The target is a DUF493 domain-containing protein from Ignavibacteriota, possibly a single domain of it.

Target sequence: MIIGEGNKKPNIEYPCKWTFKVIGNDLEKMIAAMEEVSTGFDYEITSSNISKKGNYFSMNLIVLLNSDTERISIYNLLSERPCIKYIL

Starting antibody Fv, with heavy chain (HC) and light chain (LC) each numbered sequentially: VH: QVQLQQSGAELVKPGASVKLSCTPSGFTSTIERAQWVKQRPEQGLEWIGRIRFKTGTTKYDPKFQGKATITADTSSNTAYLQLSSLTSEDTAVYYCASYWYDRSSSTLRSYWGQGTTVTVSS VL: DIEMTQSPSSLGVSVGEKVTMSCKSSQNLSLGDPTVFAVAWYQQKPGQSPKLLIYWNILLYSGVPDRFTGTGSGTDFTLTISSVKAEDLAVYYCQQSTTDYATFGAGTKLELK

All structures and binding effects described here come from computation rather than measurement.

## Round 1

The variant changing HC arginine 52 to leucine is predicted to bind much less tightly than the starting design. In CDR-H2, Arg52 lies against target Tyr43 and hydrogen-bonds to both its backbone and its side chain. Leucine cannot form these bonds, which probably explains the loss, although the variant has no reliable pose to inspect. The starting design is kept.

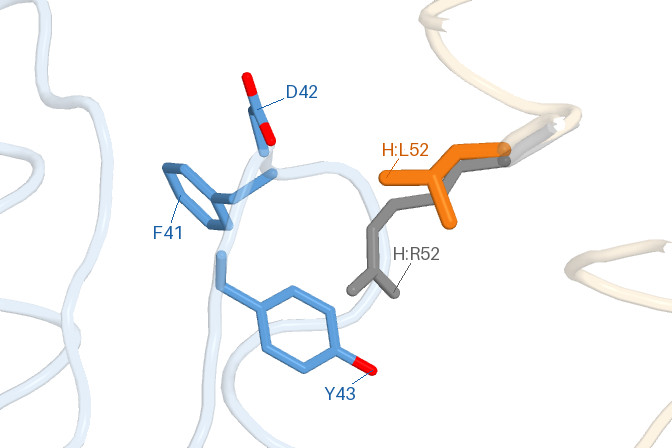
HC arginine 52 to leucine, laid onto the earlier pose near target Phe41, Asp42 and Tyr43, with the old side chain gray, the new one orange and target residues blue. Only one of the repeated predictions is pictured each time, with dashes for its possible hydrogen bonds; only those that persist from model to model count as bonds in the text.

## Round 2

With HC arginine 103 to glycine and LC threonine 35 to glutamate, affinity is estimated to be lower than that of the best design so far. Arg103, in CDR-H3, forms a salt bridge with Glu36 on the target helix, while Thr35, in CDR-L1, only grazes target Ser48, Asn49 and Ile50. Glycine removes the charge pair and glutamate adds an acid, but the pose is uncertain and their effects cannot be separated. Both are dropped.

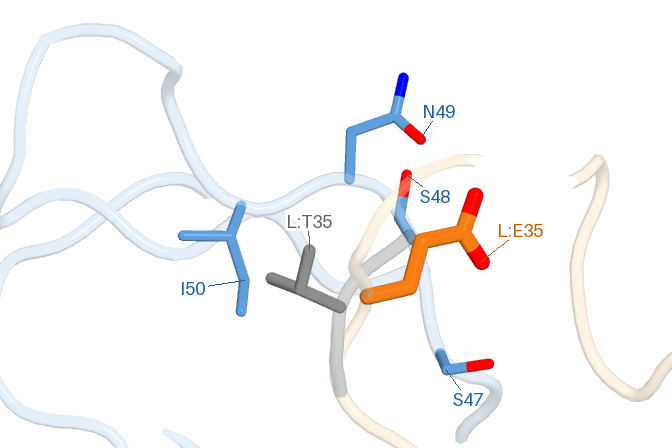
LC threonine 35 to glutamate, with target Ser47, Ser48, Asn49 and Ile50.

## Round 3

For LC alanine 38 to proline, the predicted result is a gain in binding over the best design so far. Neither residue makes a lasting contact with the target, so contacts do not explain it. Proline restricts the backbone and may steady CDR-L1, where nearby LC Val36 meets target Leu27 and Met59. The substitution is carried forward.

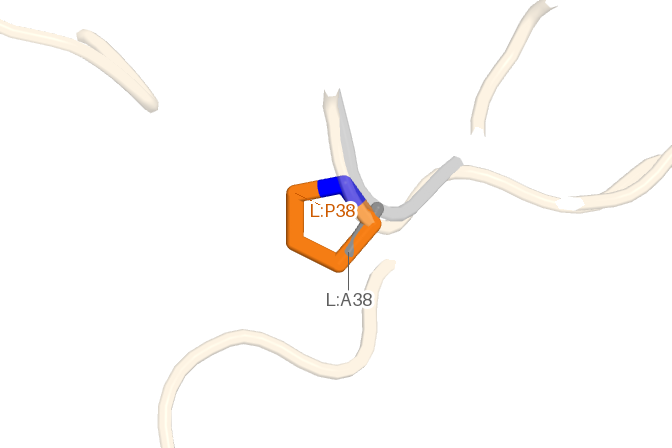
LC alanine 38 to proline, with no target residue close enough to draw.

## Round 4

Changing HC arginine 52 to asparagine and HC lysine 54 to arginine is predicted to weaken binding relative to the best design so far. The shorter Asn52 gives up the backbone hydrogen bond and packing at target Tyr43 and merely brushes Asp42. Arg54 keeps the lysine's contact with target Gly40, hydrogen-bonds to its backbone and reaches Phe41.

The pose shifts: HC Glu32 bonds to the target Gly40 backbone and HC Tyr101 trades target Ile31 for Glu36, while HC Thr55 and Ser106 lose target Phe41 and Lys29, respectively. The new contacts apparently do not make up for the lost ones, and neither substitution is kept.

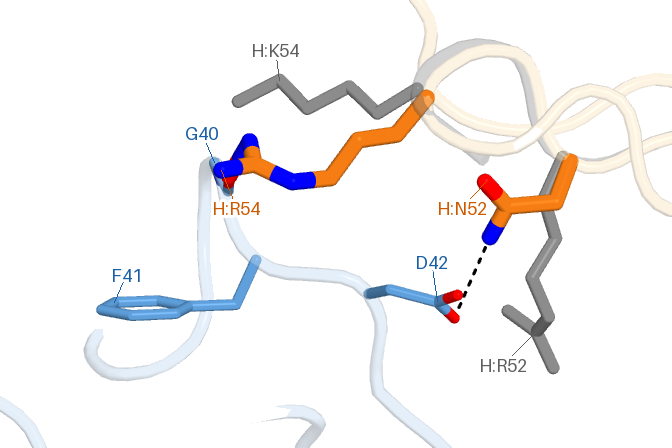
HC arginine 52 to asparagine and lysine 54 to arginine near target Gly40, Phe41 and Asp42, with the old binder laid onto the new pose.

## Round 5

The variant combining HC tyrosine 101 to lysine with LC glycine 32 to tyrosine is expected to bind far less tightly than the best design so far. Tyr101, in CDR-H3, rests on Ile31, Ala32 and Glu35 of the target helix, whereas Gly32, in CDR-L1, hardly reaches target Asn49. Lysine may suit the partly nonpolar helix face poorly, or the new tyrosine may crowd its loop. No dependable pose emerges to settle this, and both are discarded.

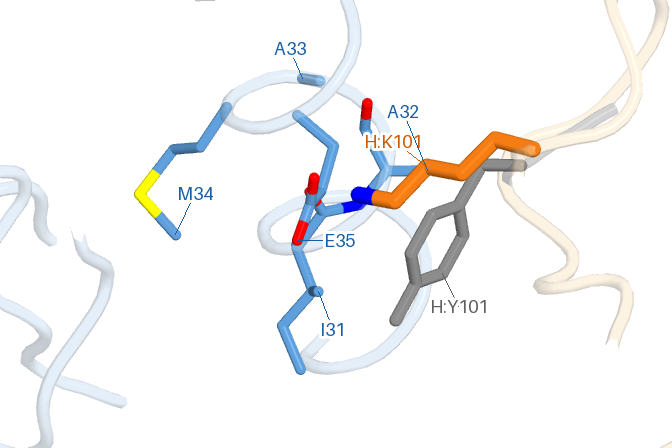
HC tyrosine 101 to lysine, laid onto the earlier pose beside target residues Ile31 through Glu35.

## Round 6

With HC glutamate 32 to leucine and LC proline 34 to alanine, affinity is estimated to be much higher than that of the best design so far. In CDR-H1, Glu32 contacts target Thr39, and Leu32 contacts both Thr39 and Glu35. Replacing an acid with a nonpolar side chain plausibly relieves repulsion from the acidic helix and improves packing. In CDR-L1, Pro34 sits against target Ser48, while Ala34 only skims Ser47 and Ser48.

The binder also repositions. HC Thr55 gains target Gly40, HC Leu108 gains target Ala32, and HC Tyr101 moves from target Ile31 and Glu35 to Glu36. HC Arg33 loses its hydrogen bond to target Tyr43. The improvement belongs to the pair of substitutions, and both are carried forward.

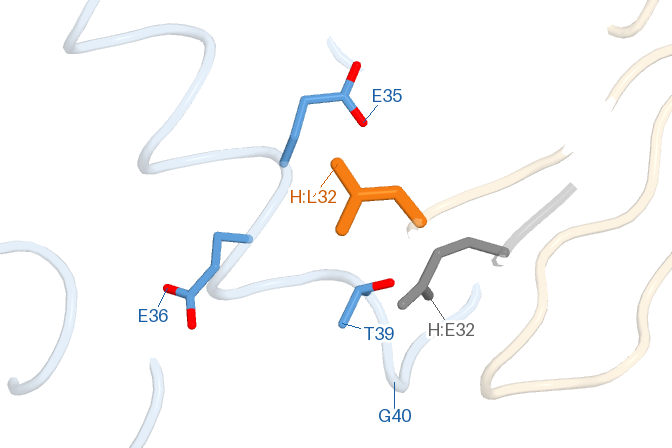
HC glutamate 32 to leucine, with target Glu35, Glu36, Thr39 and Gly40.

## Round 7

For HC serine 105 to threonine with LC threonine 35 to aspartate, predicted binding is on a par with the best design so far. In CDR-H3, either residue 105 only grazes target Lys29. LC Thr35 has no stable contact, whereas Asp35 makes a backbone-to-backbone hydrogen bond with target Ser48, bonds to Asn49 and the Ile50 backbone, and lies against those last two residues. LC Asp33 and Ala34 also gain contacts along this stretch. Exposed polar bonds may do little more than replace bonds to water. Neither substitution is adopted.

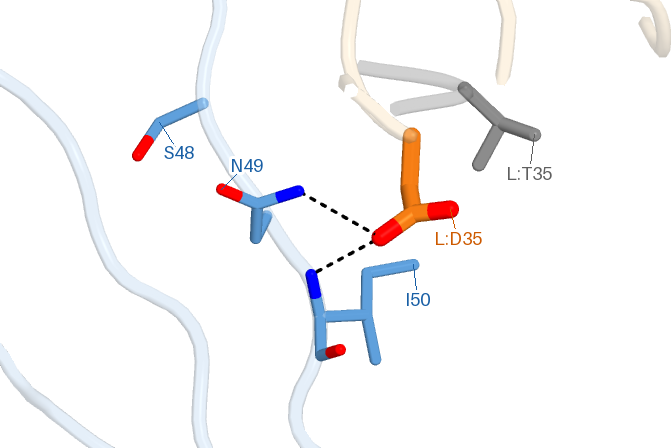
LC threonine 35 to aspartate, with target Ser48, Asn49 and Ile50.

## Round 8

On its own, HC arginine 52 to asparagine is predicted to make the binder much weaker than the best design so far. Asn52 bonds to the backbone of target Thr39 but no longer holds Tyr43. HC Thr55 again loses target Phe41, and HC Ser106 loses target Lys29. A regained salt bridge between HC Arg103 and target Glu36 does not compensate. Since leucine also fares badly here, arginine's combination of reach, charge and hydrogen-bond donors seems to matter. Arg52 stays.

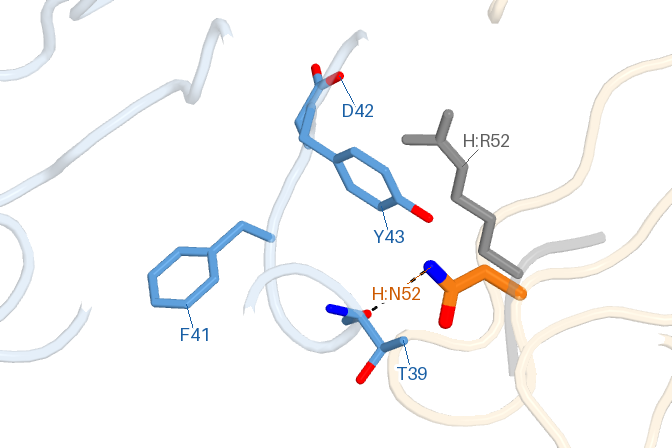
HC arginine 52 to asparagine, with target Thr39, Phe41, Asp42 and Tyr43.

## Round 9

The variant changing HC lysine 54 to glutamate is modelled as binding far less tightly than the best design so far. The contacts do not account for this. Glu54 retains the packing on target Thr39 and Gly40 and adds a hydrogen bond to the Gly40 backbone, while HC Arg33 regains target Tyr43 and LC Trp56 picks up target Thr46. Charge is a plausible cause, because this part of the target carries Glu35, Glu36 and Asp42. Lys54 is retained.

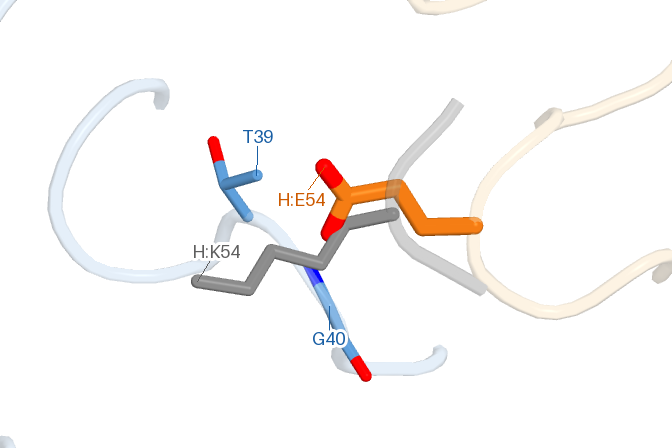
HC lysine 54 to glutamate, with target Thr39 and Gly40.

## Round 10

With LC threonine 35 to aspartate and LC aspartate 100 to glycine, estimated affinity is close to that of the best design so far. Unlike threonine, Asp35 bonds to the backbone at target Ser48 and Ile50 and rests against Ile50. In CDR-L3, Asp100 lies near the like-charged target Glu44 in the starting design but has no persistent contact by this stage, so there may be little repulsion left to remove. Gly100 only brushes Glu44. Neither is kept.

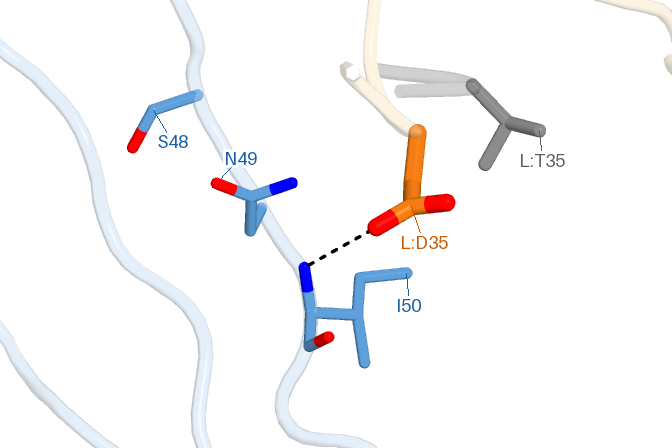
LC threonine 35 to aspartate, beside target Ser48, Asn49 and Ile50.

## Round 11

For LC threonine 99 to lysine, the computed result is parity in binding with the best design so far. Thr99, in CDR-L3, has no regular partner on the target. Lysine could in principle pair with target Glu44, but it makes only glancing contact and forms no salt bridge. The substitution is set aside.

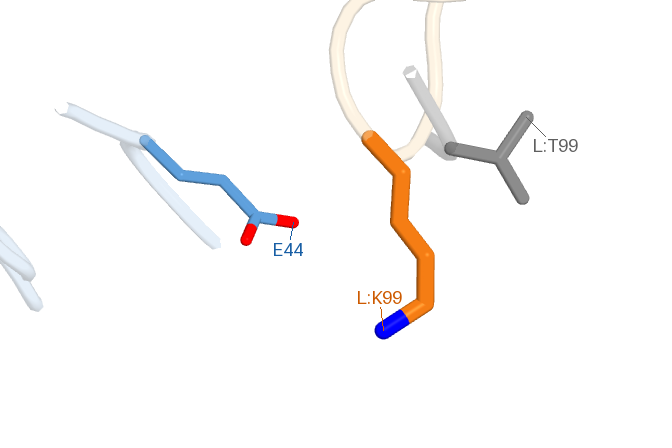
LC threonine 99 to lysine, with target Glu44.

## Round 12

Changing LC phenylalanine 37 to threonine is predicted to leave binding about level with the best design so far. Phe37, in CDR-L1, just reaches target Ser47, and the smaller threonine makes no consistent contact. The ring appears to contribute little to the interface, and the design is left unchanged.

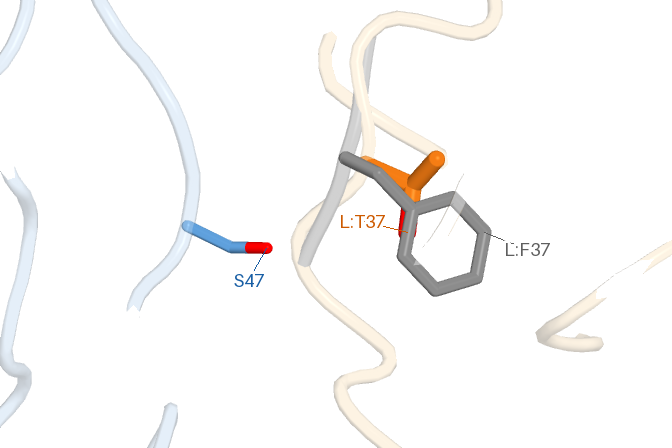
LC phenylalanine 37 to threonine, with target Ser47.

## Round 13

The variant with HC arginine 33 to histidine and HC threonine 55 to tyrosine is predicted to bind much less tightly than the best design so far. Arg33, in CDR-H1, forms a salt bridge with target Glu35 that the shorter, mostly neutral histidine is unlikely to preserve. Thr55, in CDR-H2, fits against target Gly40 and Phe41, where tyrosine may be too large. The variant cannot be placed with confidence, and either change could be responsible. Both are dropped.

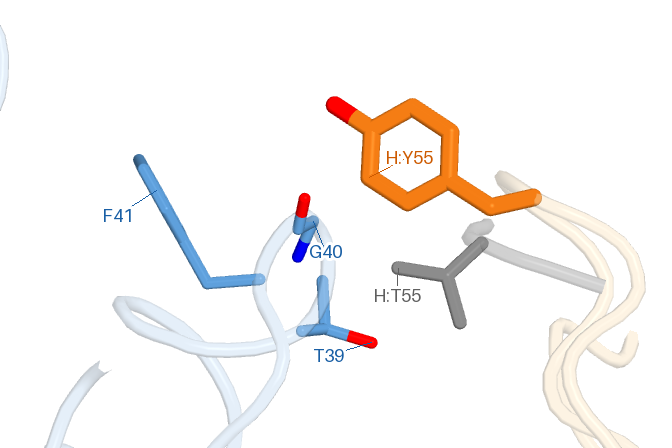
HC threonine 55 to tyrosine, laid onto the earlier pose near target Thr39, Gly40 and Phe41.

## Round 14

With LC threonine 98 to tyrosine, affinity is estimated to be similar to that of the best design so far. Thr98 has marginal contact with target Glu44, and the larger tyrosine finds no stable partner. This fits the view that CDR-L3 lies at the edge of the interface. Thr98 stays.

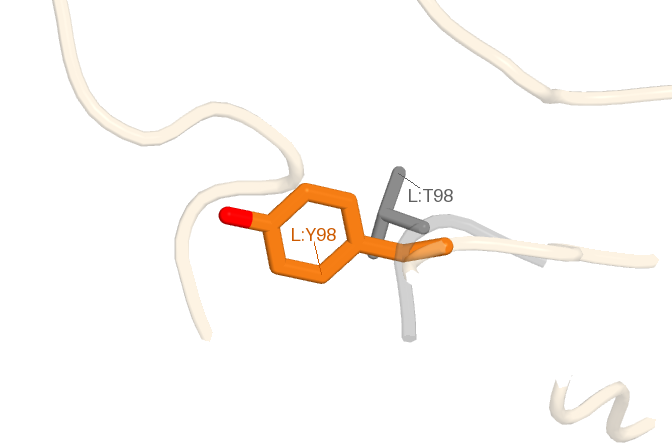
LC threonine 98 to tyrosine, with no target residue near enough to draw.

## Round 15

For HC arginine 52 to isoleucine with LC tryptophan 56 to phenylalanine, the prediction is a large loss of binding relative to the best design so far. Isoleucine cannot supply the arginine's hydrogen bond to the target Tyr43 backbone. Trp56, in CDR-L2, covers target Ile31, Ile45 and Met59, a hydrophobic patch between helix and strands that phenylalanine might fill less well. No trustworthy pose results. Because replacing Arg52 alone is already costly, the effect of Phe56 remains unknown. Neither is adopted.

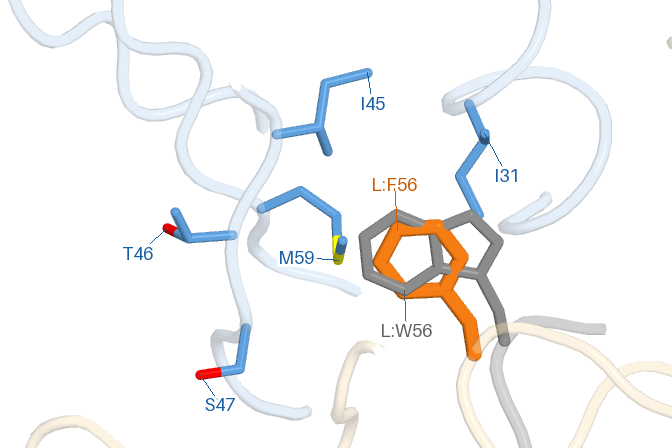
LC tryptophan 56 to phenylalanine, with target Ile31, Ile45, Thr46, Ser47 and Met59.

## Round 16

Changing HC serine 106 to glycine and LC threonine 35 to aspartate is expected to give binding comparable to that of the best design so far. Ser106, in CDR-H3, rests on target Lys29, whereas glycine only skims Lys29 and Ala32. Asp35 again adds bonds to the backbone at target Ser48 and Ile50 and contacts Asn49 and Ile50, while LC Trp56 gains target Thr46. The effects may be small or may cancel. Neither substitution is kept.

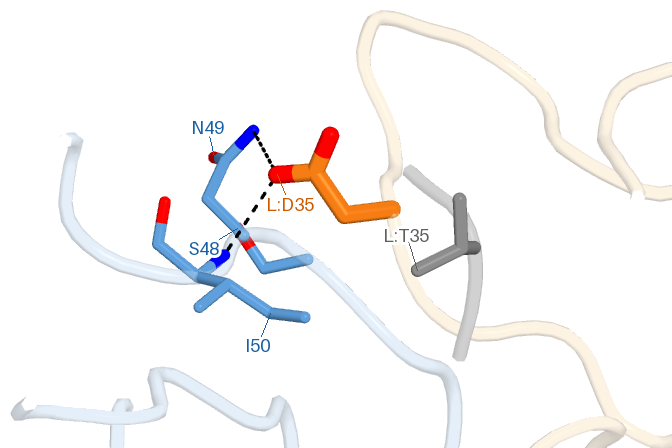
LC threonine 35 to aspartate, alongside target Ser48, Asn49 and Ile50.

## Round 17

The variant changing only HC serine 105 to threonine is predicted to bind about as tightly as the best design so far. Both residues make slight contact with target Lys29, so the added methyl group seems to find nothing useful. This suggests that LC Asp35 is also roughly neutral in round 7, despite its hydrogen bonds. Ser105 stays.

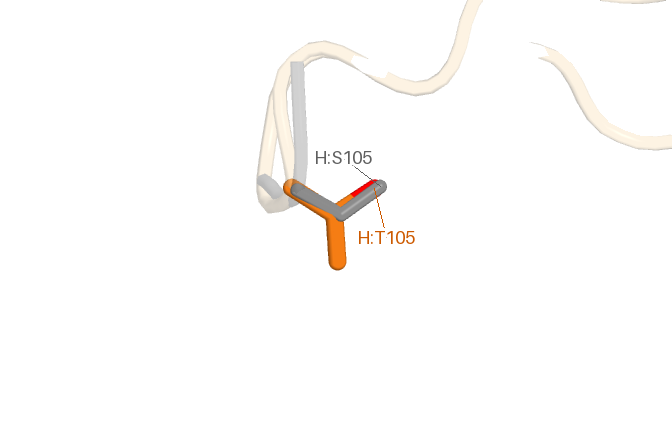
HC serine 105 to threonine, with no target residue close enough to draw.

## Final design and target preferences

The best design overall is that of round 6, carrying LC alanine 38 to proline, HC glutamate 32 to leucine and LC proline 34 to alanine. It is predicted to bind far more tightly than the starting design, and its interface is modelled with confidence.

Final sequence: VH: QVQLQQSGAELVKPGASVKLSCTPSGFTSTILRAQWVKQRPEQGLEWIGRIRFKTGTTKYDPKFQGKATITADTSSNTAYLQLSSLTSEDTAVYYCASYWYDRSSSTLRSYWGQGTTVTVSS VL: DIEMTQSPSSLGVSVGEKVTMSCKSSQNLSLGDATVFPVAWYQQKPGQSPKLLIYWNILLYSGVPDRFTGTGSGTDFTLTISSVKAEDLAVYYCQQSTTDYATFGAGTKLELK

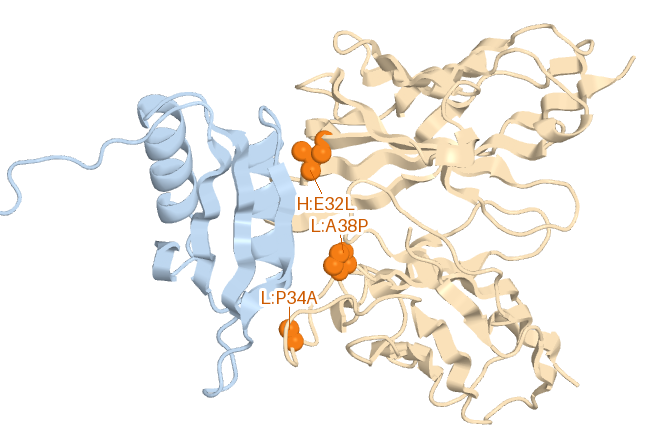
The whole final complex, with the target pale blue, the binder pale orange and side chains that differ from the start as orange spheres.

The predictions favor a binder that meets the target's acidic helix end and following loop with positive and nonpolar side chains. The best-supported choices are arginine at HC 52, holding target Tyr43, and a basic residue at HC 54, beside target Thr39 and Gly40. Evidence from paired substitutions also favors HC Arg33 opposite target Glu35, HC Leu32 against target Glu35 and Thr39, a compact HC Thr55 at target Gly40 and Phe41, and an aromatic HC Tyr101 on the helix.

In the model, LC Val36, Trp56, Ile58 and Leu59 cover the target's hydrophobic surface at Leu27, Ile31, Ile45 and Met59, and LC Tyr55 hydrogen-bonds to target Glu28, although none is varied alone. In CDR-L1, proline is favored at LC 38, and alanine at LC 34 as part of the round 6 pair.

The changes tried at LC 35, 37 and 98 to 100 and at HC 105 and 106 bring no predicted gain, even when they add hydrogen bonds. The predictions argue most strongly against shorter, uncharged residues at HC 52 and against negative charge at HC 54.